# Nanobody mutations at the interface with toluene tolerance protein

Target, toluene tolerance protein from Hyphomicrobiales: MRTWFNRSCLPAKAWAGMALAALVALSLVKAPADARPSSGKPADPAVAFMEQVARDLLAGARTQSPILLSNAVKRYGDVNYIGSYSLGTYRAKLSQADRPIYLNGMVRFIGRYAATQVPKYPVVKYELMSPSIQGGSGIMVDSKITLRDGSQYDVRWLLVKVGNTYRVRDAMVYGFWVTPFLKQLFETYIGEQGGDVKALVVVLNR

Starting nanobody, numbered sequentially along its chain: QVQLVESGGGLVQVGGSLRLSCVVSGSVFDFYDVGWYRQAPGKRREMVADILVFGITDYAGSVKGRFTISRDNAKKTSYLQMNNVKPEDTGVYYCRLESSTDYWGQGTQVTVSS

A model of the two together, with the target as the first chain:
């Protein structure tokens, strides 16, 4: 069992860019028209929430706008959870004063990086599956994304309920959750900086 | 400020190999995709390869199977391994941190001779 380079078992890093692109993969619209039968209200509130997420991601992607994409992450993302999870073993070292600066920097980084991915992963079609799926980790909404070259990807969105609405906590592409890659990136960078969490806060806000 | 310095260019025989390096000053390297581009005389600059923040690579069809891009975040360096080079690989090779600001190196000349 030493054939780690077998095509059937690609390393998680091979899918990381596609996973992050999937967070913005609803960005280029040749979506099916809203011609599907509709009674004027969605059958599933979680799917209706994801339709709102998709529309804002599309607006940001259409213009390749880091600002619009960051705004969507801030509005719809479970930013507190994602940010804390991504610090991994360094979580306790983030000062209370730096926490809001860190979270804003993380959101801006995700938005900037997502904007650069739009031309590399040009989405032409998406479909959100209904109904959502209730699981132990939260509520899942499945989607199918089609790129310009005809490639298709299944993306599972992990939602958590917050009051009367939802937040996006993670997405899964090719069986790999996205937030572990963000955690690996942040932990690796902090380690390169001698364990200095402030260095991460600075670089995310450049 | 961010600076990118390419090295490793030079004269190489058809069918030979050459390894280019791009060293990036500054701490931002880890958070950007890295692209390698080339410009042949009289032609537009074209993408040769890129490597994403998370390690996924992509190649122009003309170099796929012959060139390999890699990155070493600890050294803030990207490498372009050029194998089985052809005369059409001649040109100035640039590295780029892919962002809205665009950080480019000065370029390194590669000349493939028979």
């Amino acid at each position: 069992m030493r054939t780690w380079f077998n095509r059937s078992c690609l390393p998680a890093k091979a899918w990381a860019g596609m996973a992050l692109a999937a967070l913005v993969a609803l960005s280029l619209v040749k979506a099916p028209a809203d011609a599907r039968p509709s009674s004027g209200k969605p059958a599933d509130p979680a799917v209706a929430f994801m339709e709102q997420v998709a529309r804002d991601l599309l607006a940001g992607a259409r213009t390749q706008s880091p600002i619009l994409l960051s705004n969507a992450v801030k509005r719809y993302g479970d930013v507190n959870y994602i940010g804390s999870y991504s610090l991994g073993t360094y979580r306790a070292k983030l000062s209370q004063a730096d926490r809001p600066i860190y979270l804003n920097g993380m959101v801006r980084f995700i938005g900037r990086y997502a904007a650069t991915q739009v031309p590399k992963y040009p989405v032409v079609k998406y479909e959100l599956m209904s109904p959502s799926i209730q699981g132990g980790s939260g509520i899942m909404v499945d989607s199918k994304i089609t790129l310009r070259d005809g490639s298709q990807y299944d993306v599972r969105w992990l939602l958590v309920k917050v009051g009367n609405t939802y937040r996006v906590r993670d997405a899964m592409v090719y069986g790999f959750w996205v937030t572990p890659f963000l955690k690996q990136l942040f932990e690796t960078y902090i380690g390169e900086q001698g364990g200095d969490v402030k260095a991460l806060v600075v670089v995310l806000n450049r | 400020q961010v600076q990118l310095v390419e090295s490793g260019g030079g004269l190489v025989q058809v069918g030979g190999s050459l390894r280019l390096s791009c060293v990036v000053s500054g701490s931002v390297f880890d958070f950007y995709d890295v692209g390698w581009y080339r410009q042949a005389p009289g032609k537009r600059r074209e993408m040769v390869a890129d490597i994403l923040v998370f390690g996924i690579t992509d190649y122009a069809g003309s170099v796929k199977g012959r060139f390999t891009i890699s990155r070493d975040n600890a050294k803030k360096t990207s490498y372009l391994q050029m194998n089985n080079v052809k005369p059409e690989d001649t040109g100035v090779y640039y590295c780029r941190l892919e962002s809205s600001t665009d950080y480019w190196g000065q370029g390194t000349q590669v000349t493939v001779s028979s």

However plausible they look, all structures and binding effects described here were computed, not measured.

## 1. F54L

F54L, in CDR2, ranked worse than the starting design. Leucine still reached target F181 and L185 but gave up the ring's contacts with target A16 and L20, suggesting it was too small to span both patches. Binder E98 also lost its salt bridge to target K120.

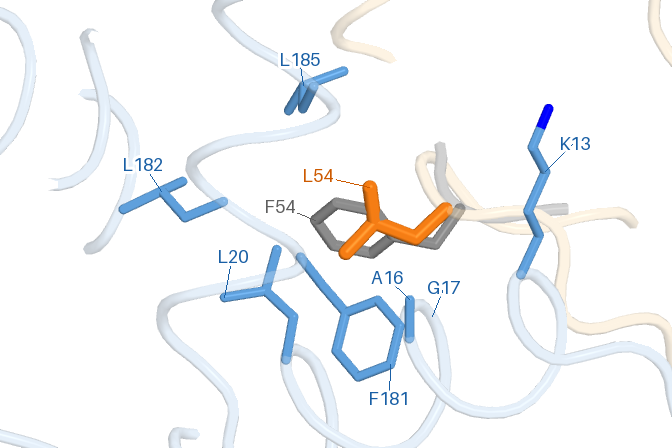
F54L near target A16, L20, F181 and L185, with the old side chain gray, the new one orange and target residues blue. The close-ups each come from a single predicted structure, whose polar contacts are dashed; the text counts only contacts that most of the models share.

## 2. F31M

Predicted binding was sharply reduced by F31M in CDR1. The phenylalanine had nestled among the target's helical residues F109, L185, F186, Y189, L200, V203 and L204. The mutant could not be placed reliably, perhaps because flexible methionine filled this hydrophobic pocket less well than a rigid ring.

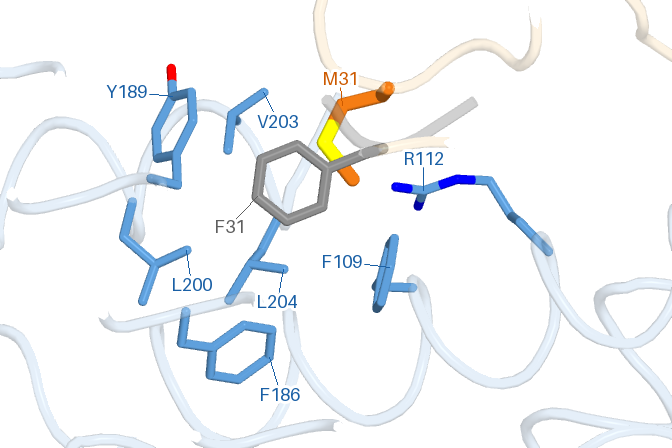
F31M among target F109, F186, Y189 and V203.

## 3. F54Y

F54Y ranked far worse, and no dependable complex emerged. Tyrosine adds only a hydroxyl, which may have been hard to accommodate beside the nonpolar target residues around binder F54.

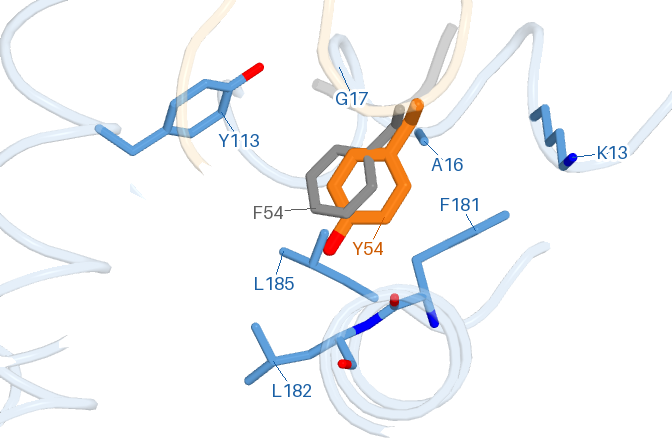
F54Y laid onto the earlier pose, near target A16, F181 and L185.

## 4. S99T

The CDR3 mutation S99T improved predicted binding and entered the working design. Threonine, like serine, only grazed target T116, but binder Y32 gained a hydrogen bond to target R112. The benefit may therefore have been indirect, with the branched side chain adjusting how the loops sat.

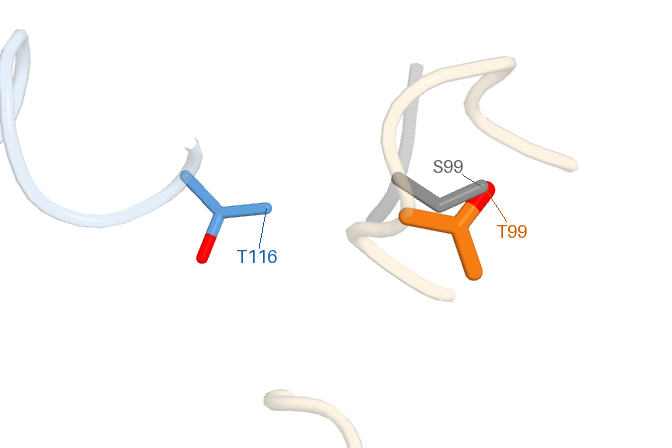
S99T beside target T116.

## 5. F31L

Predicted affinity was much lower with F31L, which left the binding mode uncertain. Leucine is thoroughly nonpolar, so hydrophobicity alone seemed insufficient for the pocket around target F109 and F186. The ring's size and flat shape probably mattered too.

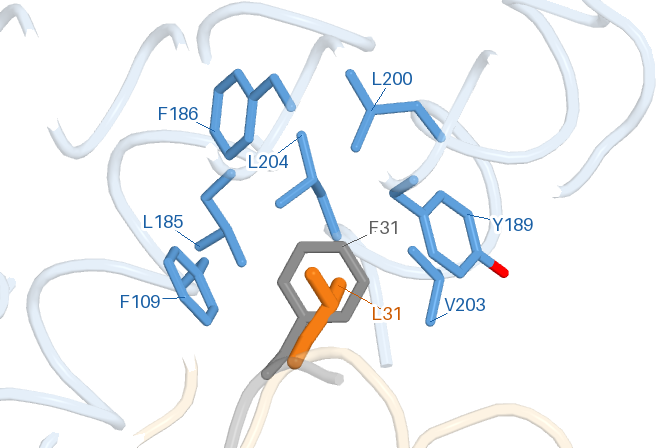
F31L among target F109, L185, F186 and L204.

## 6. D30K, F54I and I56T

Combining D30K in CDR1 with F54I and I56T in CDR2 was predicted to be deleterious. Lysine replaced a charge repulsion with a salt bridge to target E192 and hydrogen-bonded to target T188, but framework K76 lost its own bridge to E192. Binder I54 traded target L185 for A16, and T56 gave up the packing against target W15. These losses may have outweighed the gains, which included binder Y32 reaching target F109.

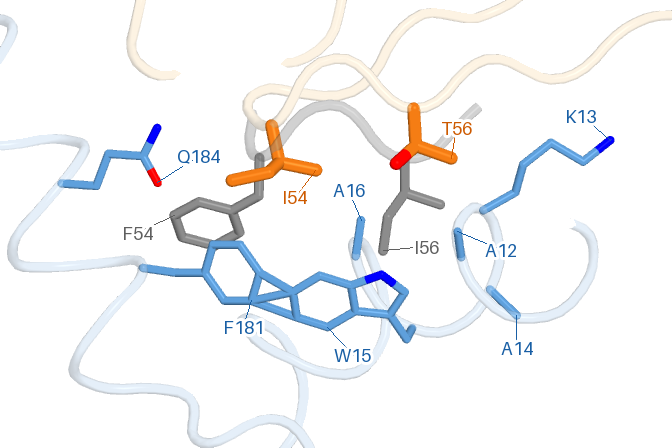
F54I and I56T near target W15, A16 and F181.

## 7. F54R

The F54R mutant ranked far worse and had no trustworthy placement. In the working design, F54 rested on target F181 and L185, a surface unlikely to repay the cost of stripping water from a charged arginine.

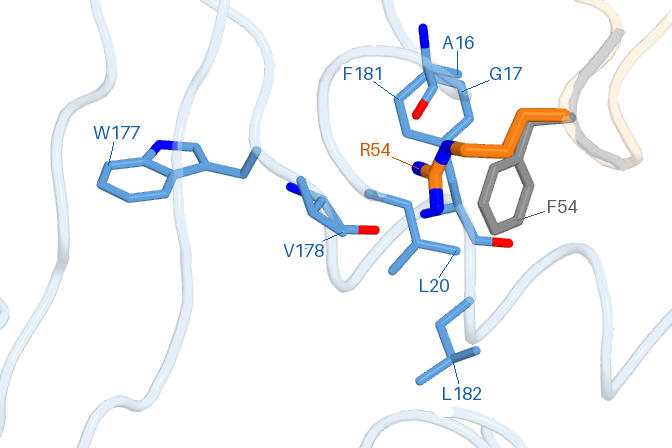
F54R superimposed on the earlier pose, near target W177, F181 and L182.

## 8. F31Y, D50Y and F54A

Together, F31Y, D50Y and F54A greatly reduced predicted binding. No convincing complex was obtained, and each mutation was a plausible culprit. F31Y added a hydroxyl to the pocket-filling ring, D50Y removed a CDR2 charge paired with target K120, and F54A cut the other ring back to a methyl group.

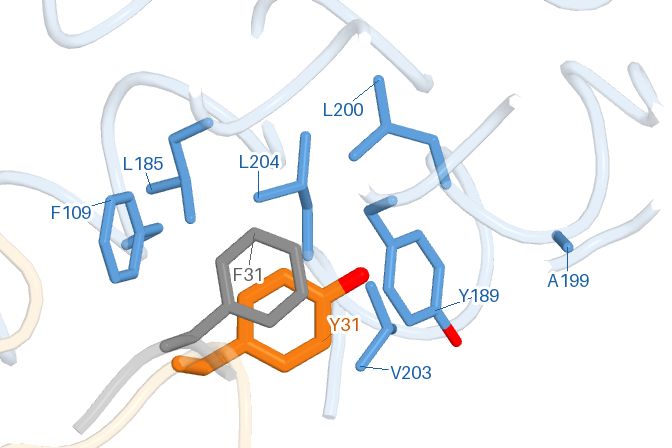
F31Y laid onto the earlier pose, among target F109, L200 and V203.

## 9. Y59I and S100Q

Y59I in CDR2 and S100Q in CDR3 ranked better as a pair, and both were kept. Position 59 made no persistent target contact before or after. Binder S100 had only brushed target P66 and T116, whereas the longer glutamine settled against P66. That contact could explain the gain, although neither mutation was tested alone.

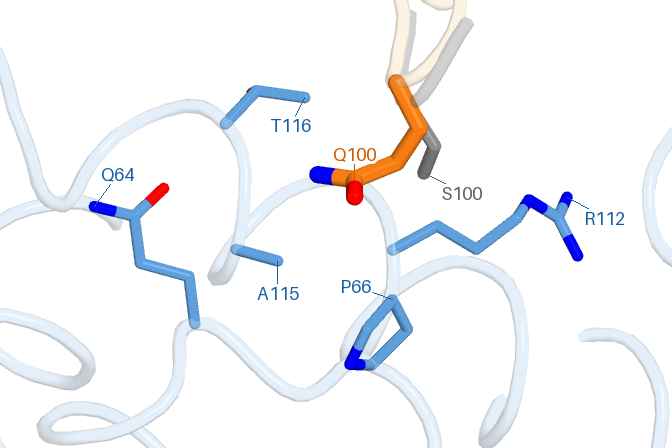
S100Q near target Q64, P66 and T116.

## 10. L52N, I56L and D58Q

Predicted affinity was higher with the CDR2 mutations L52N, I56L and D58Q, and all three joined the working design. Binder L56 kept the contact with target W15 and added A16, perhaps because its different branching suited that helix. Position 52 remained peripheral, and Q58 came just within reach of Y121 in a target loop. Their individual contributions could not be separated.

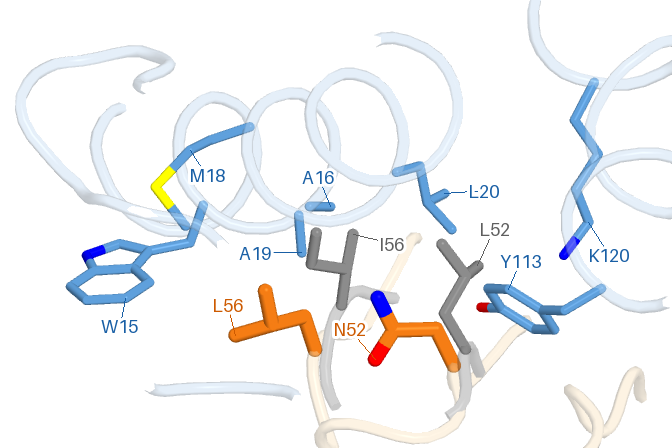
I56L and L52N near target W15, A16, A19 and Y113.

## 11. F31N, Y32L and D50Y

The mutant carrying F31N, Y32L and D50Y ranked far worse, with its orientation unresolved. It lacked the ring that filled the hydrophobic pocket, the tyrosine that bonded to target R112 and lay against T116, and one carboxylate partner of target K120. Any of these losses could have contributed.

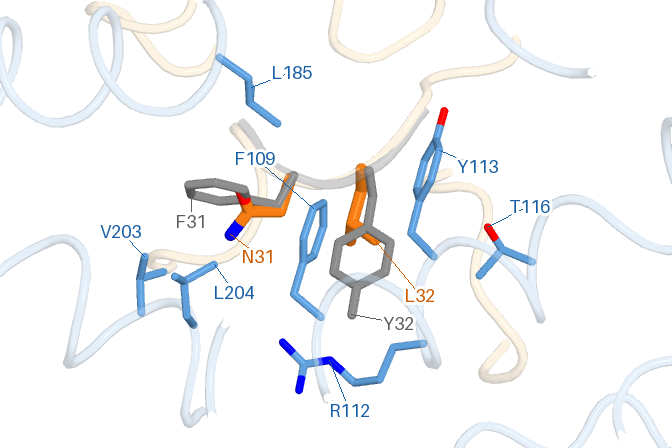
F31N and Y32L overlaid on the earlier pose, near target F109, R112 and T116.

## 12. F54L

Made in the current working design, F54L again reduced predicted binding. The nanobody shifted, with leucine touching target M18 and F181 but not L185. Binder S27, N52 and the V53 backbone gained hydrogen bonds to target Q193, Q117 and Y113, respectively. These apparently did not make up for lost packing, which also included binder V28 on target R206, D30 on Y189 and F31 on L204.

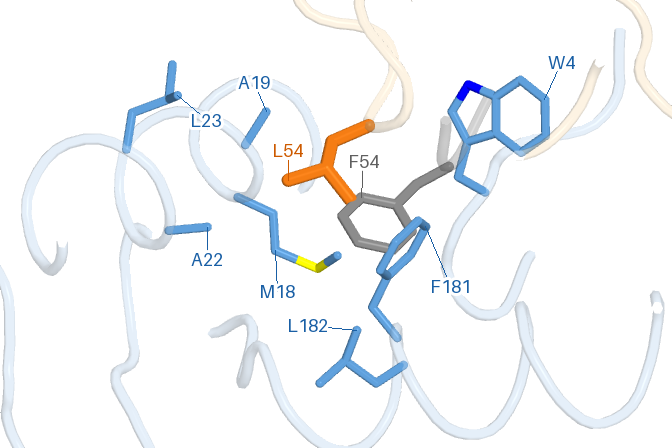
F54L near target M18, A19 and F181.

## 13. Y32H and D33G

The CDR1 pair Y32H and D33G was predicted to be strongly deleterious. Binder Y32 had engaged target R112 and T116, while D33 had hydrogen-bonded to target Y113 and Q117 and formed a salt bridge with K120. Neither replacement held a lasting contact, suggesting that this polar network mattered even with both phenylalanines present.

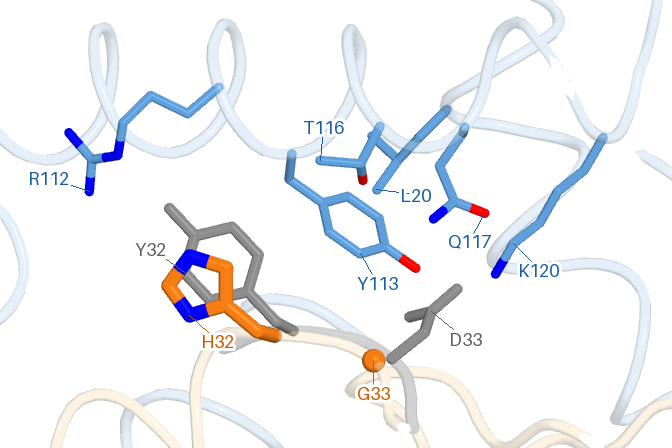
D33G and Y32H facing target R112, Y113, Q117 and K120.

## 14. F31M, D33T and F54Y

With F31M, D33T and F54Y, predicted affinity was far lower, and no reliable interface could be modelled. Both phenylalanine mutations had already been very costly alone, so the result said little about losing the D33 charge beside target K120.

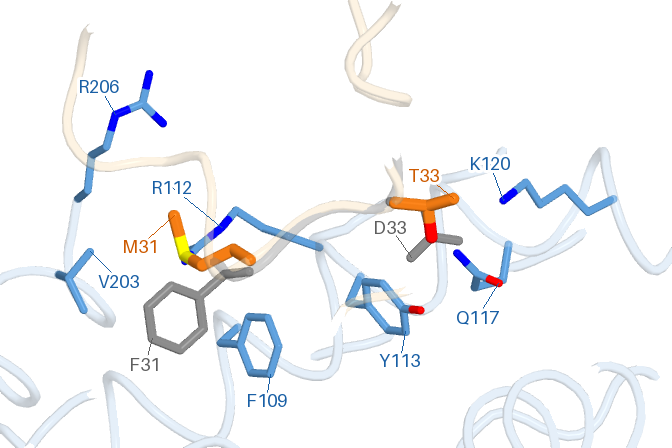
F31M and D33T laid onto the earlier pose, near target F109, Y113 and K120.

## 15. D30N, D33T and Q100V

D30N, D33T and Q100V together ranked far worse. Binder N30 replaced the repulsion from target E192 with a hydrogen bond, and V100 kept target P66 while adding R112. The uncharged T33, however, only skimmed target Y113, Q117 and K120. Loss of the aspartate's network was the likeliest cause, though it was not isolated.

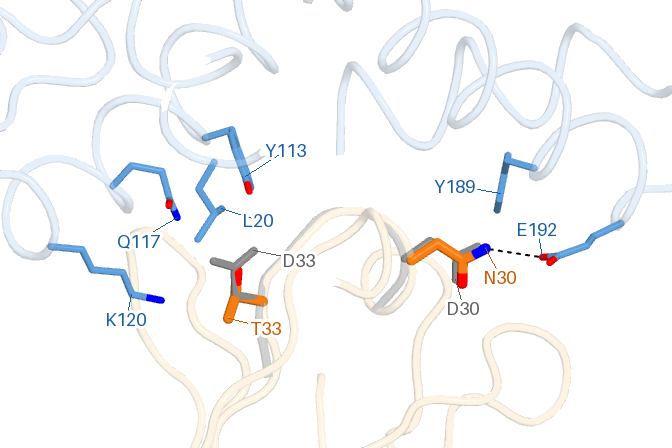
D33T and D30N with target Y113, Q117, K120 and E192.

## 16. S27P, F31M and E98Q

Predicted binding was reduced by S27P and F31M in CDR1 combined with E98Q in CDR3. Proline loosened the contact with target Y189, and Q98 exchanged the salt bridge for hydrogen bonds to target K120 and the T116 backbone. Methionine sat in the pocket but missed target F186, L200 and L204, consistent with a poorer fit. The contacts did not explain why the penalty was milder than for F31M alone in the starting design.

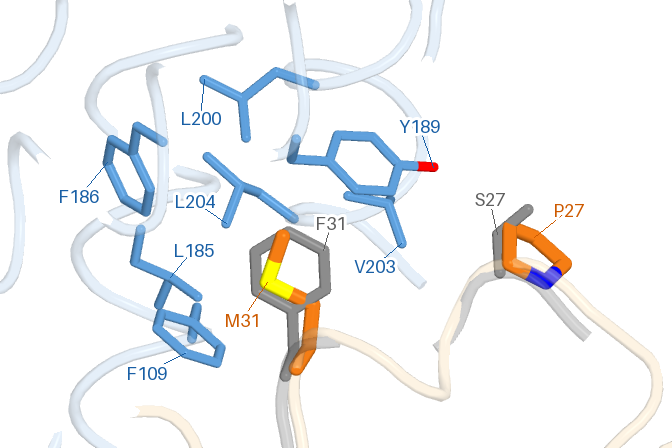
F31M and S27P near target F109, F186, Y189 and V203.

## 17. D33L and F54L

D33L with F54L ranked far worse and yielded no credible pose. F54L alone had been less damaging in the same working design, which pointed to an added cost from D33L. Leucine resembles aspartate in shape but cannot supply its polar bonds to target Y113, Q117 and K120.

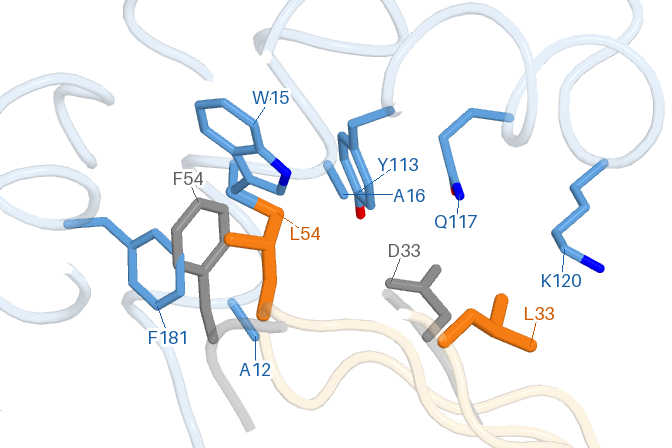
F54L and D33L near target Y113, Q117, K120 and F181.

## The final design and what the target favored

The best design came from mutant 10 and ranked far better than the start, with a confidently predicted interface. It carried L52N, I56L, D58Q, Y59I, S99T and S100Q.

Final sequence: QVQLVESGGGLVQVGGSLRLSCVVSGSVFDFYDVGWYRQAPGKRREMVADINVFGLTQIAGSVKGRFTISRDNAKKTSYLQMNNVKPEDTGVYYCRLETQTDYWGQGTQVTVSS

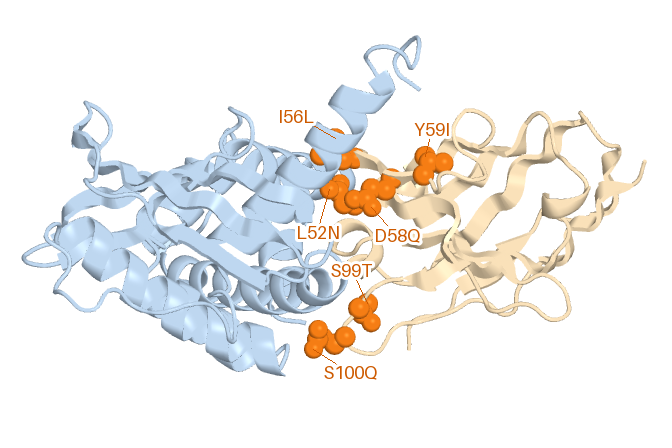
The final complex, with the target pale blue, the binder pale orange and side chains that differ from the start as orange spheres.

The predictions favored two phenylalanine anchors on the binder: F31 in the hydrophobic pocket between target helices, and F54 against target F181 and L185. Every mutant that replaced either ranked worse, whether the substitute was aliphatic, polar, charged or even tyrosine.

Beside these anchors, the favored designs kept a polar network. Binder D33 bonded to target Y113 and Q117 and joined D50 and E98 in pairing with target K120, while binder Y32 bonded to target R112 and K76 paired with target E192. The evidence here came mainly from combined mutations and was strongest for an aspartate at 33.

Predicted gains came at the edges, from threonine at 99 and from combinations that placed leucine 56 against target W15 and A16 and glutamine 100 against target P66. The predictions thus favored refining the rim, and argued against giving up either ring or the acidic cluster, even in exchange for new hydrogen bonds elsewhere.